The target was a DUF4160 domain-containing protein from Actinomycetes.

Target sequence: MPKLSFFYGISIYMYPRDHNPPHFHAIYGEFSAQVLISNGLLVNGSLPRRAERLVREWLHAHQNEIYQAWINLQGGKSVEAIEPLR

Starting minibinder sequence: RHHYSRRDYRRALRRVRRILRRLAREARRLFRRAGLSKGEFADFMREFFRDQAIFWERELRRRFPRFFSRRDFRRFMRDLLEDILREVERE

Here is the predicted structure of the unmutated complex.
């Protein structure tokens, strides 16, 4: 199950059997980007500044859950959705 | 932008179609790489399109309040999703 969260028009996805380093995918309108879980850096694609800030705020608020989701997904387990940014 | 026409609105819908087709192709490549089935992709696309509809409805209603129709936009999104899923089934 690839969808992890949705807030302020930003969709967050994570995929099984994806490559390292640990990351998730963010989609906002026409923009898509891969985001490193460790530090929130965008490594492929781009997001508008406001969307990027919101994604990093969400990452900061849920970093342990997001890391656990990565570990579970790469280990063949399902994951639950993570609470959206308020 | 008080000077938008219906032609401008139709052009915006064509742009939304192009964006969604690109994002769907990106997702399809990731699903294939991850070994996920066509059925799993179809389920993902239904959820993805629901989220995308929230985003684009907000943008289109804001920019084209005189021409935006939620009923017509829902039909546009449904038809586009059906086209994409039909294309994937032919793979």
């Amino acid at each position: 199950m690839p969808k992890l969260s949705f807030f302020y028009g930003i969709s967050i996805y994570m995929y099984p059997r994806d490559h390292n380093p640990p990351h998730f995918h963010a989609i906002y309108g026409e923009f898509s980007a891969q985001v490193l879980i460790s530090n929130g850096l965008l490594v492929n694609g781009s997001l508008p500044r406001r969307a990027e800030r919101l994604v990093r705020e969400w990452l900061h608020a849920h970093q342990n859950e997001i890391y656990q989701a990565w570990i579970n997904l790469q280990g063949g387990k399902s994951v639950e959705a993570i609470e959206p940014l308020r | 932008r008080h000077h938008y026409s219906r032609r401008d609105y139709r052009r915006a819908l064509r742009r939304v179609r192009r964006i969604l087709r690109r994002l769907a192709r990106e997702a399809r490549r990731l699903f294939r790489r991850a070994g996920l089935s066509k059925g799993e992709f179809a389920d993902f696309m239904r959820e993805f399109f629901r989220d995308q509809a929230i985003f684009w409805e907000r943008e289109l209603r804001r920019r084209f309040p005189r021409f935006f129709s939620r009923r017509d936009f829902r039909r546009f999104m449904r038809d586009l999703l059906e086209d994409i899923l039909r294309e994937v089934e032919r793979e």

All structures and effects described here were obtained by computational prediction, and none was measured.

The first variant changed leucine 23 to alanine and arginine 33 to tyrosine in the binder's first helix, and computed binding went down sharply. Leu23 had rested against target Ile27, while Arg33 had no persistent partner. The variant could not be placed reliably on the target, so the cause was uncertain, although lost hydrophobic bulk at position 23 may have contributed. The starting sequence remained the working design.

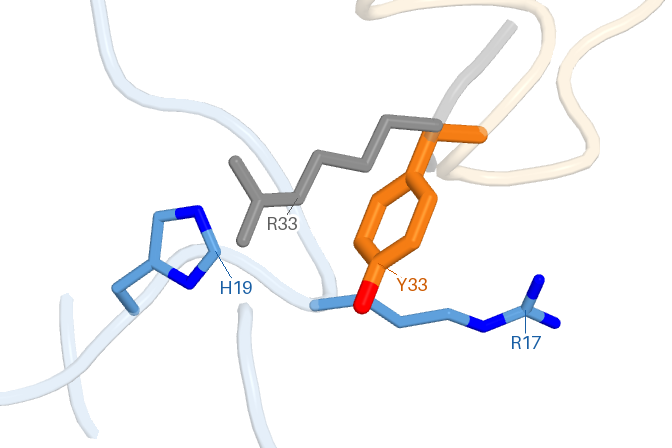
Arginine 33 to tyrosine near target Arg17 and His19, with the old side chain gray, the new one orange and target residues blue. In every panel, a dashed line is a polar contact in that particular model; the discussion ignores those that don't recur across predictions.

Changing leucine 36 to aspartate and phenylalanine 44 to tyrosine was predicted to make binding much worse. In the binder's loop, Asp36 traded packing against target Pro16 for a salt bridge with target Arg17, and binder Ala34 also left Pro16. Tyr44, in the second helix, stayed against target Pro2 and Tyr13 and added a hydrogen bond to Tyr15. The new polar contacts may not have repaid the lost nonpolar cover over Pro16.

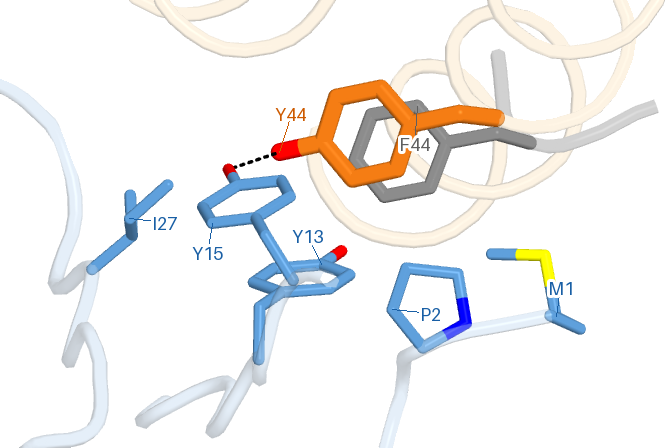
Phenylalanine 44 to tyrosine, with target Pro2, Tyr13 and Tyr15.

With phenylalanine 44 to leucine and aspartate 51 to asparagine, predicted binding was essentially unchanged. Leu44 preserved the contacts with target Pro2 and Tyr13, suggesting that they did not require an aromatic ring. Asn51, in the second helix, remained beside target Phe6 but lost the salt bridge to Lys3, a loss perhaps offset by a new hydrogen bond from binder Gln52 to the target's Gly29 backbone. Neither mutation was kept.

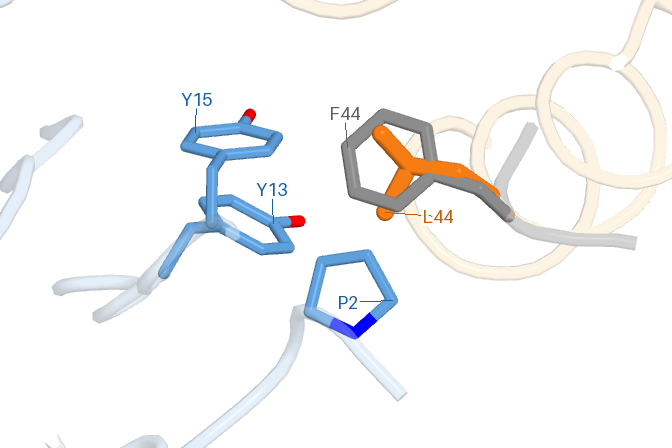
Phenylalanine 44 to leucine, with target Pro2, Tyr13 and Tyr15.

The combination of arginine 22 to lysine and aspartate 51 to tyrosine was expected to reduce affinity. Arg22, in the first helix, had hydrogen-bonded to the backbone of target Glu30, whereas the shorter lysine found no lasting partner. Tyr51 lay against target Lys3 and Phe6 but could not form a salt bridge, and binder Glu47 also lost its bridge to Lys3.

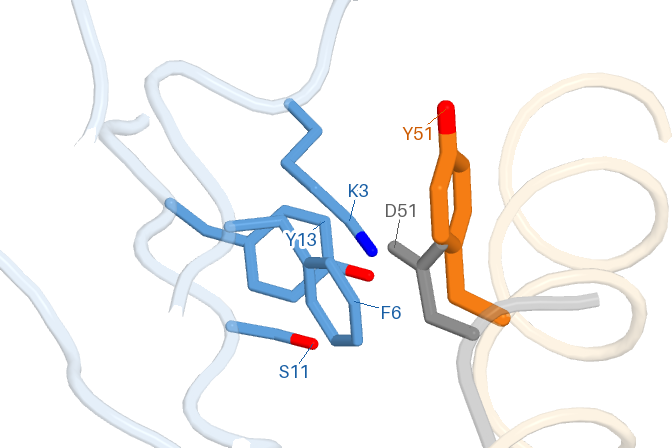
Aspartate 51 to tyrosine, with target Lys3, Phe6, Ser11 and Tyr13.

Computed binding also fell for isoleucine 19 to glutamine with isoleucine 54 to valine. Gln19, in the first helix, stayed against target Glu30 and added hydrogen bonds to the target backbone at Gly29 and Glu30. In the second helix, Val54 lost the marginal contact of Ile54 with target Phe6, and elsewhere binder Leu30 left target His25. The new bonds possibly did little more than replace bonds to water.

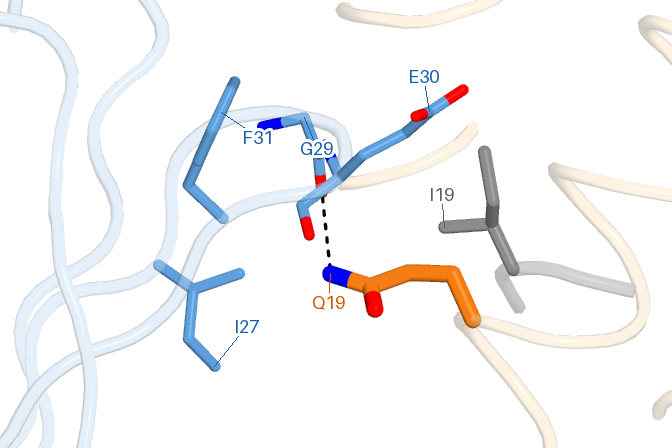
Isoleucine 19 to glutamine, with target Ile27, Gly29, Glu30 and Phe31.

A variant carrying glutamate 47 to aspartate and phenylalanine 55 to glutamine, both in the second helix, was predicted to bind far worse. The shorter Asp47 no longer reached target Lys3, with which Glu47 had formed a salt bridge. Phe55 had covered target Tyr28 and Gly29, while Gln55 lay against Phe6 and Gly9 instead. The shares of the two mutations could not be separated.

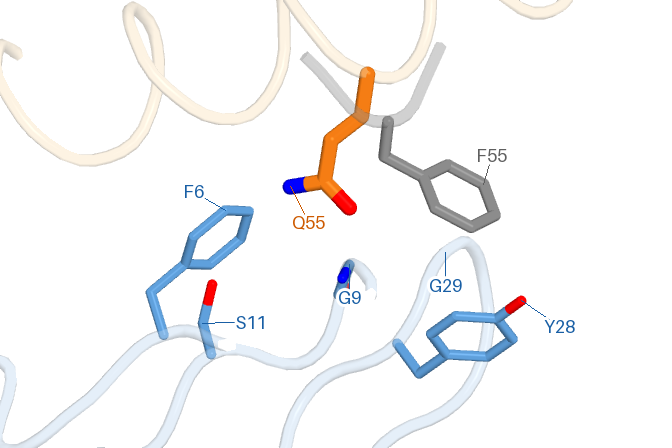
Phenylalanine 55 to glutamine, with target Phe6, Gly9, Tyr28 and Gly29.

Pairing arginine 22 to lysine with aspartate 51 to isoleucine reduced predicted binding. Lys22 again missed the backbone of target Glu30, and Ile51 touched target Lys3 and Phe6 without pairing charges. This resembled the Tyr51 variant, but because both contained Lys22, neither isolated the cost of a hydrophobic residue at position 51.

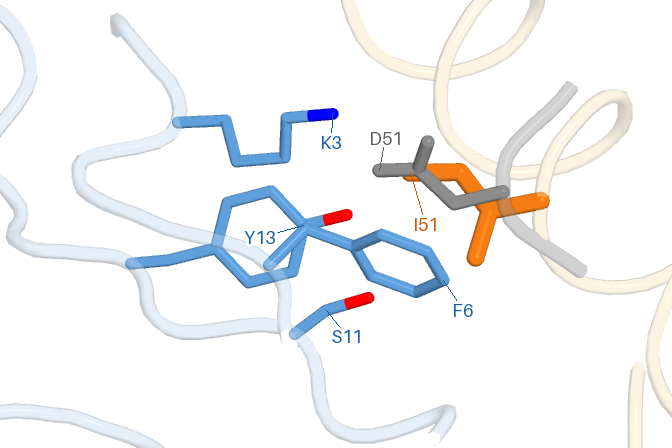
Aspartate 51 to isoleucine, with target Lys3, Phe6, Ser11 and Tyr13.

Mutating phenylalanine 44 to histidine and phenylalanine 48 to leucine was expected to enhance affinity greatly. His44 gave up target Pro2, lay against Tyr13 and Tyr15, and hydrogen-bonded to Tyr15. Leu48, a helical turn away, kept target Tyr13 but not Ile27. Binder Asp51 and Gln52 gained hydrogen bonds to target Ser11 and the Gly29 backbone, respectively, although Glu47 lost its salt bridge. The smaller side chains may have let the second helix seat more closely. This variant became the working design.

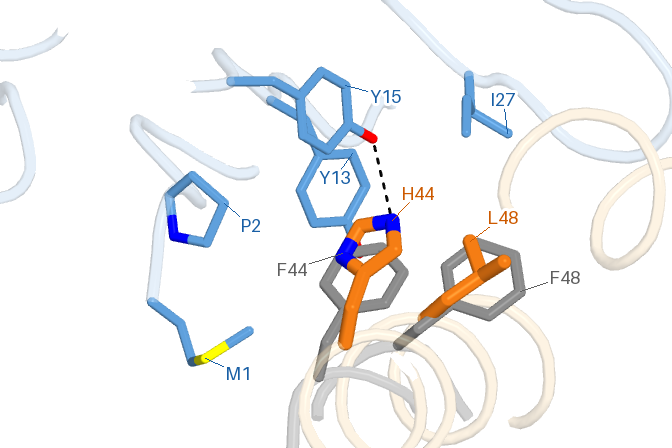
Phenylalanine 44 to histidine and phenylalanine 48 to leucine, with target Tyr13, Tyr15 and Ile27.

Against this design, computed binding went down for arginine 15 to asparagine, phenylalanine 31 to valine and histidine 44 to tyrosine together. In the first helix, Asn15 lost the salt bridge to target Glu30, and Val31 only grazed target Tyr15, which Phe31 had covered. Tyr44 contacted target Met1 and Tyr13 but lacked the histidine's hydrogen bond to Tyr15. The lost polar interactions were plausible causes.

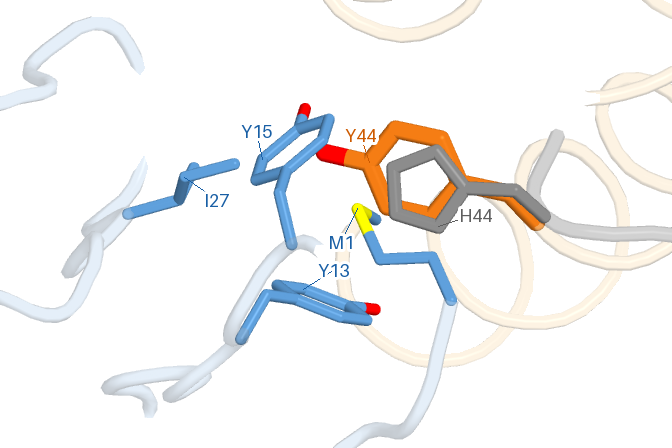
Histidine 44 to tyrosine, with target Met1, Tyr13 and Tyr15.

Predicted binding was strongly reduced by the combination of arginine 22 to lysine, phenylalanine 31 to glutamine and leucine 36 to lysine. The bond to the target's Glu30 backbone disappeared again, and Gln31 contacted target Met1 in place of Tyr15. Lys36 stayed against target Pro16 but brought a positive charge to the region of Arg17, which may have been unfavorable. A new salt bridge between binder Arg33 and target Asp18 did not compensate.

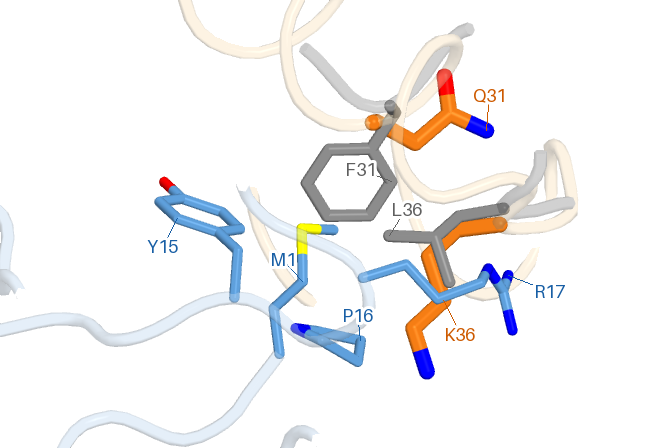
Leucine 36 to lysine and phenylalanine 31 to glutamine, with target Met1, Tyr15, Pro16 and Arg17.

The variant with histidine 44 to phenylalanine and tryptophan 56 to phenylalanine was predicted to bind much worse. Phe44 touched target Met1 and Tyr13 but had no polar group to bond with Tyr15. In the second helix, Trp56 had spanned target Gly29 and Glu30, whereas the smaller ring reached only Gly29. The result suggested that Leu48 alone had not produced the earlier gain, although the second mutation left this uncertain.

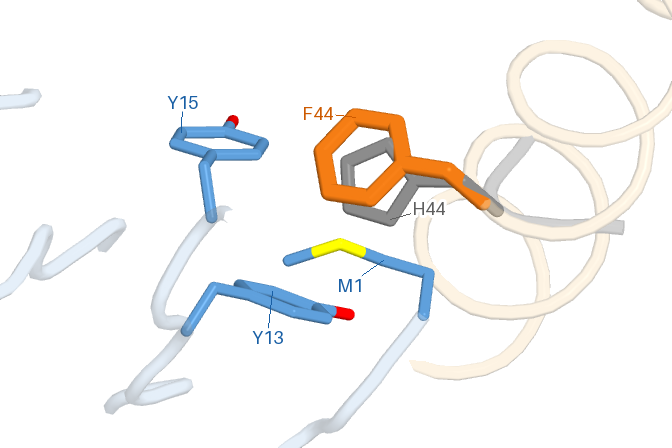
Histidine 44 to phenylalanine, with target Met1, Tyr13 and Tyr15.

Introducing leucine 23 to histidine and leucine 30 to tyrosine in the first helix improved predicted binding. Leu23 had only brushed the target in the working design, but His23 lay against target Ile27 and Glu30 and hydrogen-bonded to the Gly29 backbone. Tyr30 retained target Tyr15 and His25, reached Asp18 and hydrogen-bonded to Gln34. Binder Glu26 also bonded to target Ser32. Both rings apparently suited this partly polar surface by combining packing with hydrogen bonding, and both were carried forward.

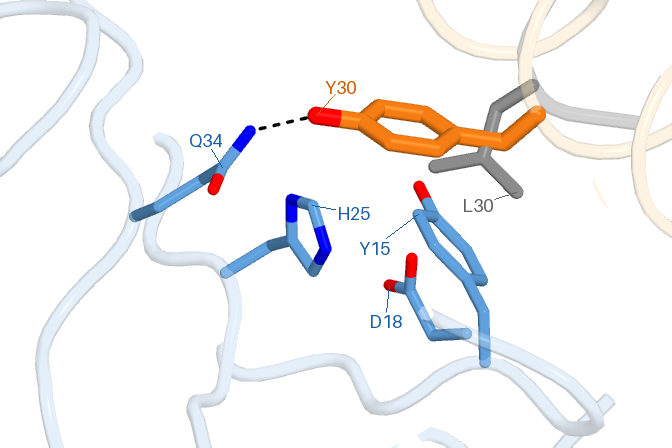
Leucine 30 to tyrosine, with target Tyr15, Asp18, His25 and Gln34.

Affinity was expected to fall with glutamate 26 to aspartate and glutamine 52 to leucine. Asp26, in the first helix, appeared too short to bond with target Ser32. Leu52, in the second, still touched target Gly29 but had no amide to bond with its backbone. Each mutation thus removed a hydrogen bond without supplying a new contact.

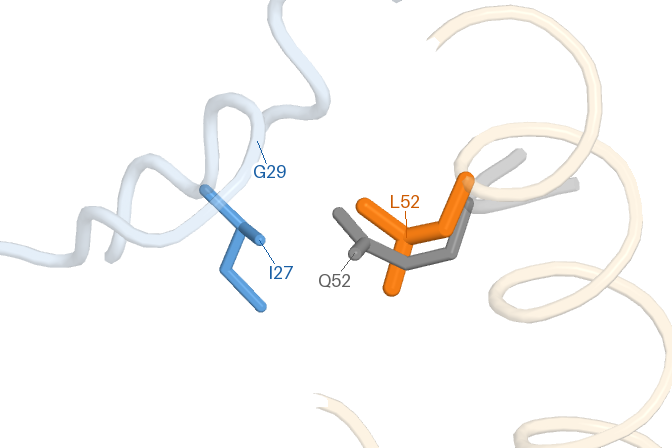
Glutamine 52 to leucine, with target Ile27 and Gly29.

Computed binding went up with phenylalanine 31 to valine, glutamate 47 to aspartate and phenylalanine 55 to proline. Val31 left target Met1 and kept only slight contact with Tyr15, while Asp47 stayed against target Lys3. Pro55 touched target Gly9 in place of Tyr28 and Gly29. Binder Gln52 gained hydrogen bonds to target Ser11 and the Gly9 backbone, perhaps because proline freed space or bent the helix. These may have outweighed the lost bond from binder Glu26 to target Ser32 and the approach of binder Arg50 to the similarly charged target Lys3. All three mutations entered the working design, although Val31 and Asp47 had each appeared earlier in a variant predicted to bind worse.

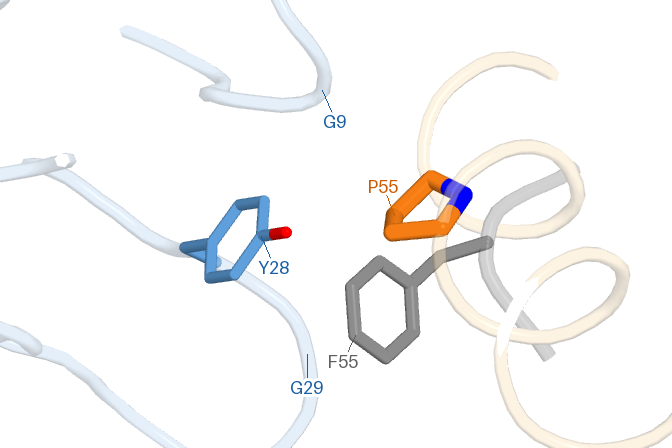
Phenylalanine 55 to proline, with target Gly9, Tyr28 and Gly29.

Changing isoleucine 54 to methionine and tryptophan 56 to tyrosine lowered computed binding. Met54 preserved the contact that Ile54 now made with target Phe6. Tyr56, like Phe56 before it, reached target Gly29 but not Glu30, which suggested that the larger tryptophan ring was needed to span both.

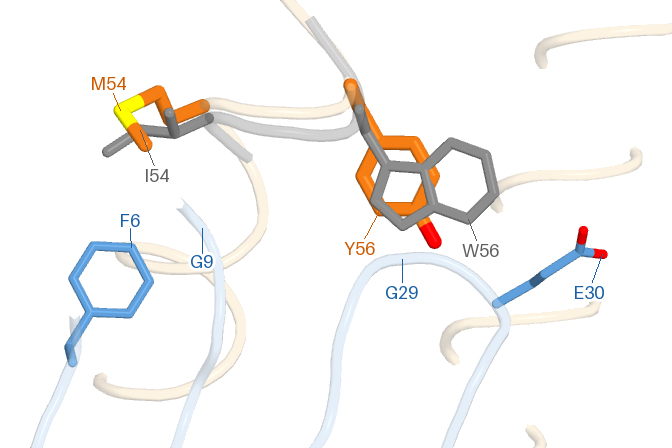
Tryptophan 56 to tyrosine and isoleucine 54 to methionine, with target Phe6, Gly9, Gly29 and Glu30.

A large reduction in affinity was predicted for aspartate 51 to tryptophan with proline 55 to isoleucine. Trp51 kept target Phe6 but lost the salt bridge to Lys3, which binder Asp47 took over. Ile55 touched target Gly29 as well as Gly9, while binder Arg33 lost its hydrogen bond and packing with target His19. The added bulk may have shifted the binder, since several distant contacts changed.

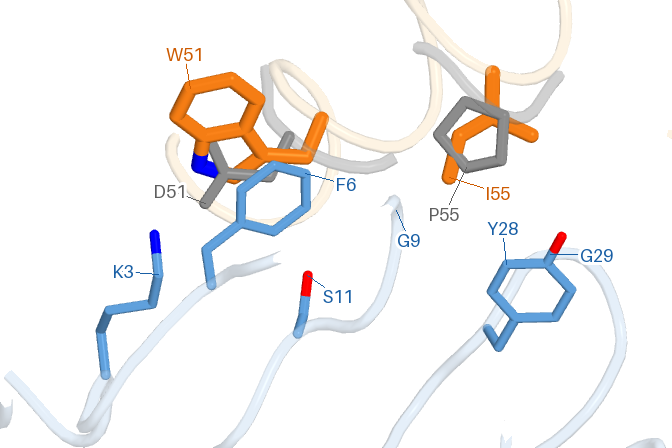
Aspartate 51 to tryptophan and proline 55 to isoleucine, with target Lys3, Phe6, Gly9 and Gly29.

The variant combining alanine 34 to glutamate, leucine 36 to methionine and leucine 48 to isoleucine was predicted to bind worse. Ala34 and Leu36 had both rested against target Pro16, but Glu34 only skimmed Arg17, and Met36 made faint contact with Pro2 and Pro16. Ile48 kept target Tyr13 but lost Ile27, which Leu48 reached in the working design. Binder Tyr30 also turned from target His25 and Gln34 to Asp18. Looser nonpolar packing was a plausible cause.

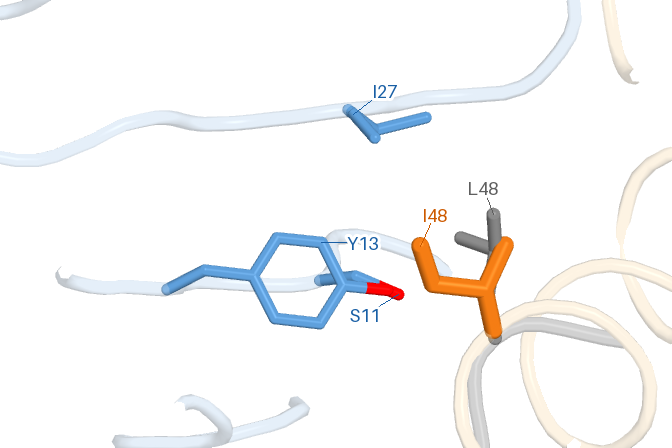
Leucine 48 to isoleucine, with target Ser11, Tyr13 and Ile27.

With isoleucine 19 to glutamate and arginine 22 to serine, computed binding dropped steeply. Glu19 remained against target Glu30, placing like charges together, and Ser22 lost the hydrogen bond to that residue's backbone. Binder Arg33 and Asp47 also lost contact with target His19 and Lys3, respectively. Repulsion near Glu30 probably compounded the loss of the arginine.

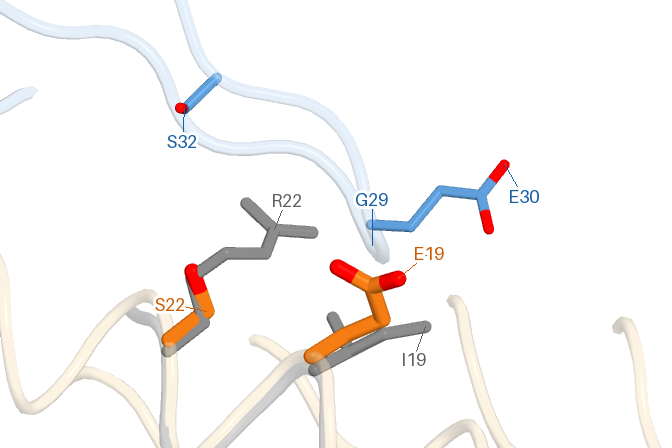
Isoleucine 19 to glutamate and arginine 22 to serine, with target Gly29, Glu30 and Ser32.

The best design overall carried His23, Tyr30, Val31, His44, Asp47, Leu48 and Pro55. It had a confidently modelled interface and was predicted to bind far better than the starting design.

Final sequence: RHHYSRRDYRRALRRVRRILRRHAREARRYVRRAGLSKGEFADHMRDLFRDQAIPWERELRRRFPRFFSRRDFRRFMRDLLEDILREVERE

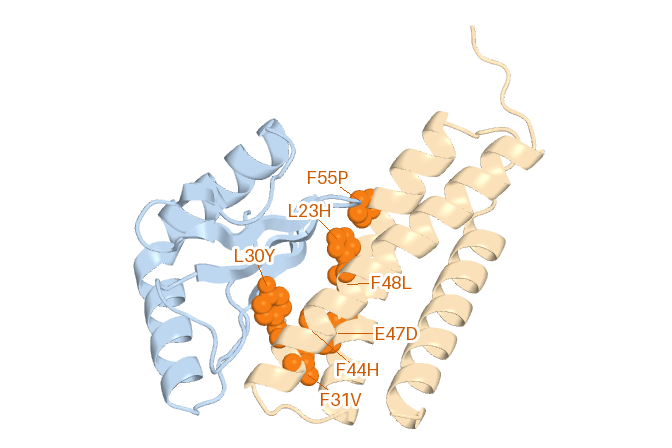
The final complex, with the target pale blue, the binder pale orange and side chains that differ from the start as orange spheres.

Although no mutation was tested alone, the predictions favored a binder that combined close packing with hydrogen bonds. Around target Gly29 and Glu30, they favored Arg15 for a salt bridge, Arg22 and His23 for backbone hydrogen bonds, and Ile19 and Trp56 for packing. Around target Tyr13, Tyr15, His25 and Ile27, they favored polar rings at binder positions 30 (tyrosine) and 44 (histidine), with leucine at 48. Nonpolar Ala34 and Leu36 covered target Pro16, and binder Arg33 engaged target His19. Near target Lys3, Phe6, Gly9 and Ser11, the preferred binder residues were a small polar one such as Asp51, a hydrogen-bonding Gln52, a nonpolar Ile54 and a compact Pro55.

The combinations that the predictions disfavored included an acid at binder position 19, replacement of Arg22, charges at 34 or 36, large hydrophobic residues at 51 and smaller rings at 56. Added contacts were not enough in themselves, and the predictions generally favored new hydrogen bonds when the packing around target Pro16, Tyr15 and His25 and the interactions with Glu30 were largely preserved.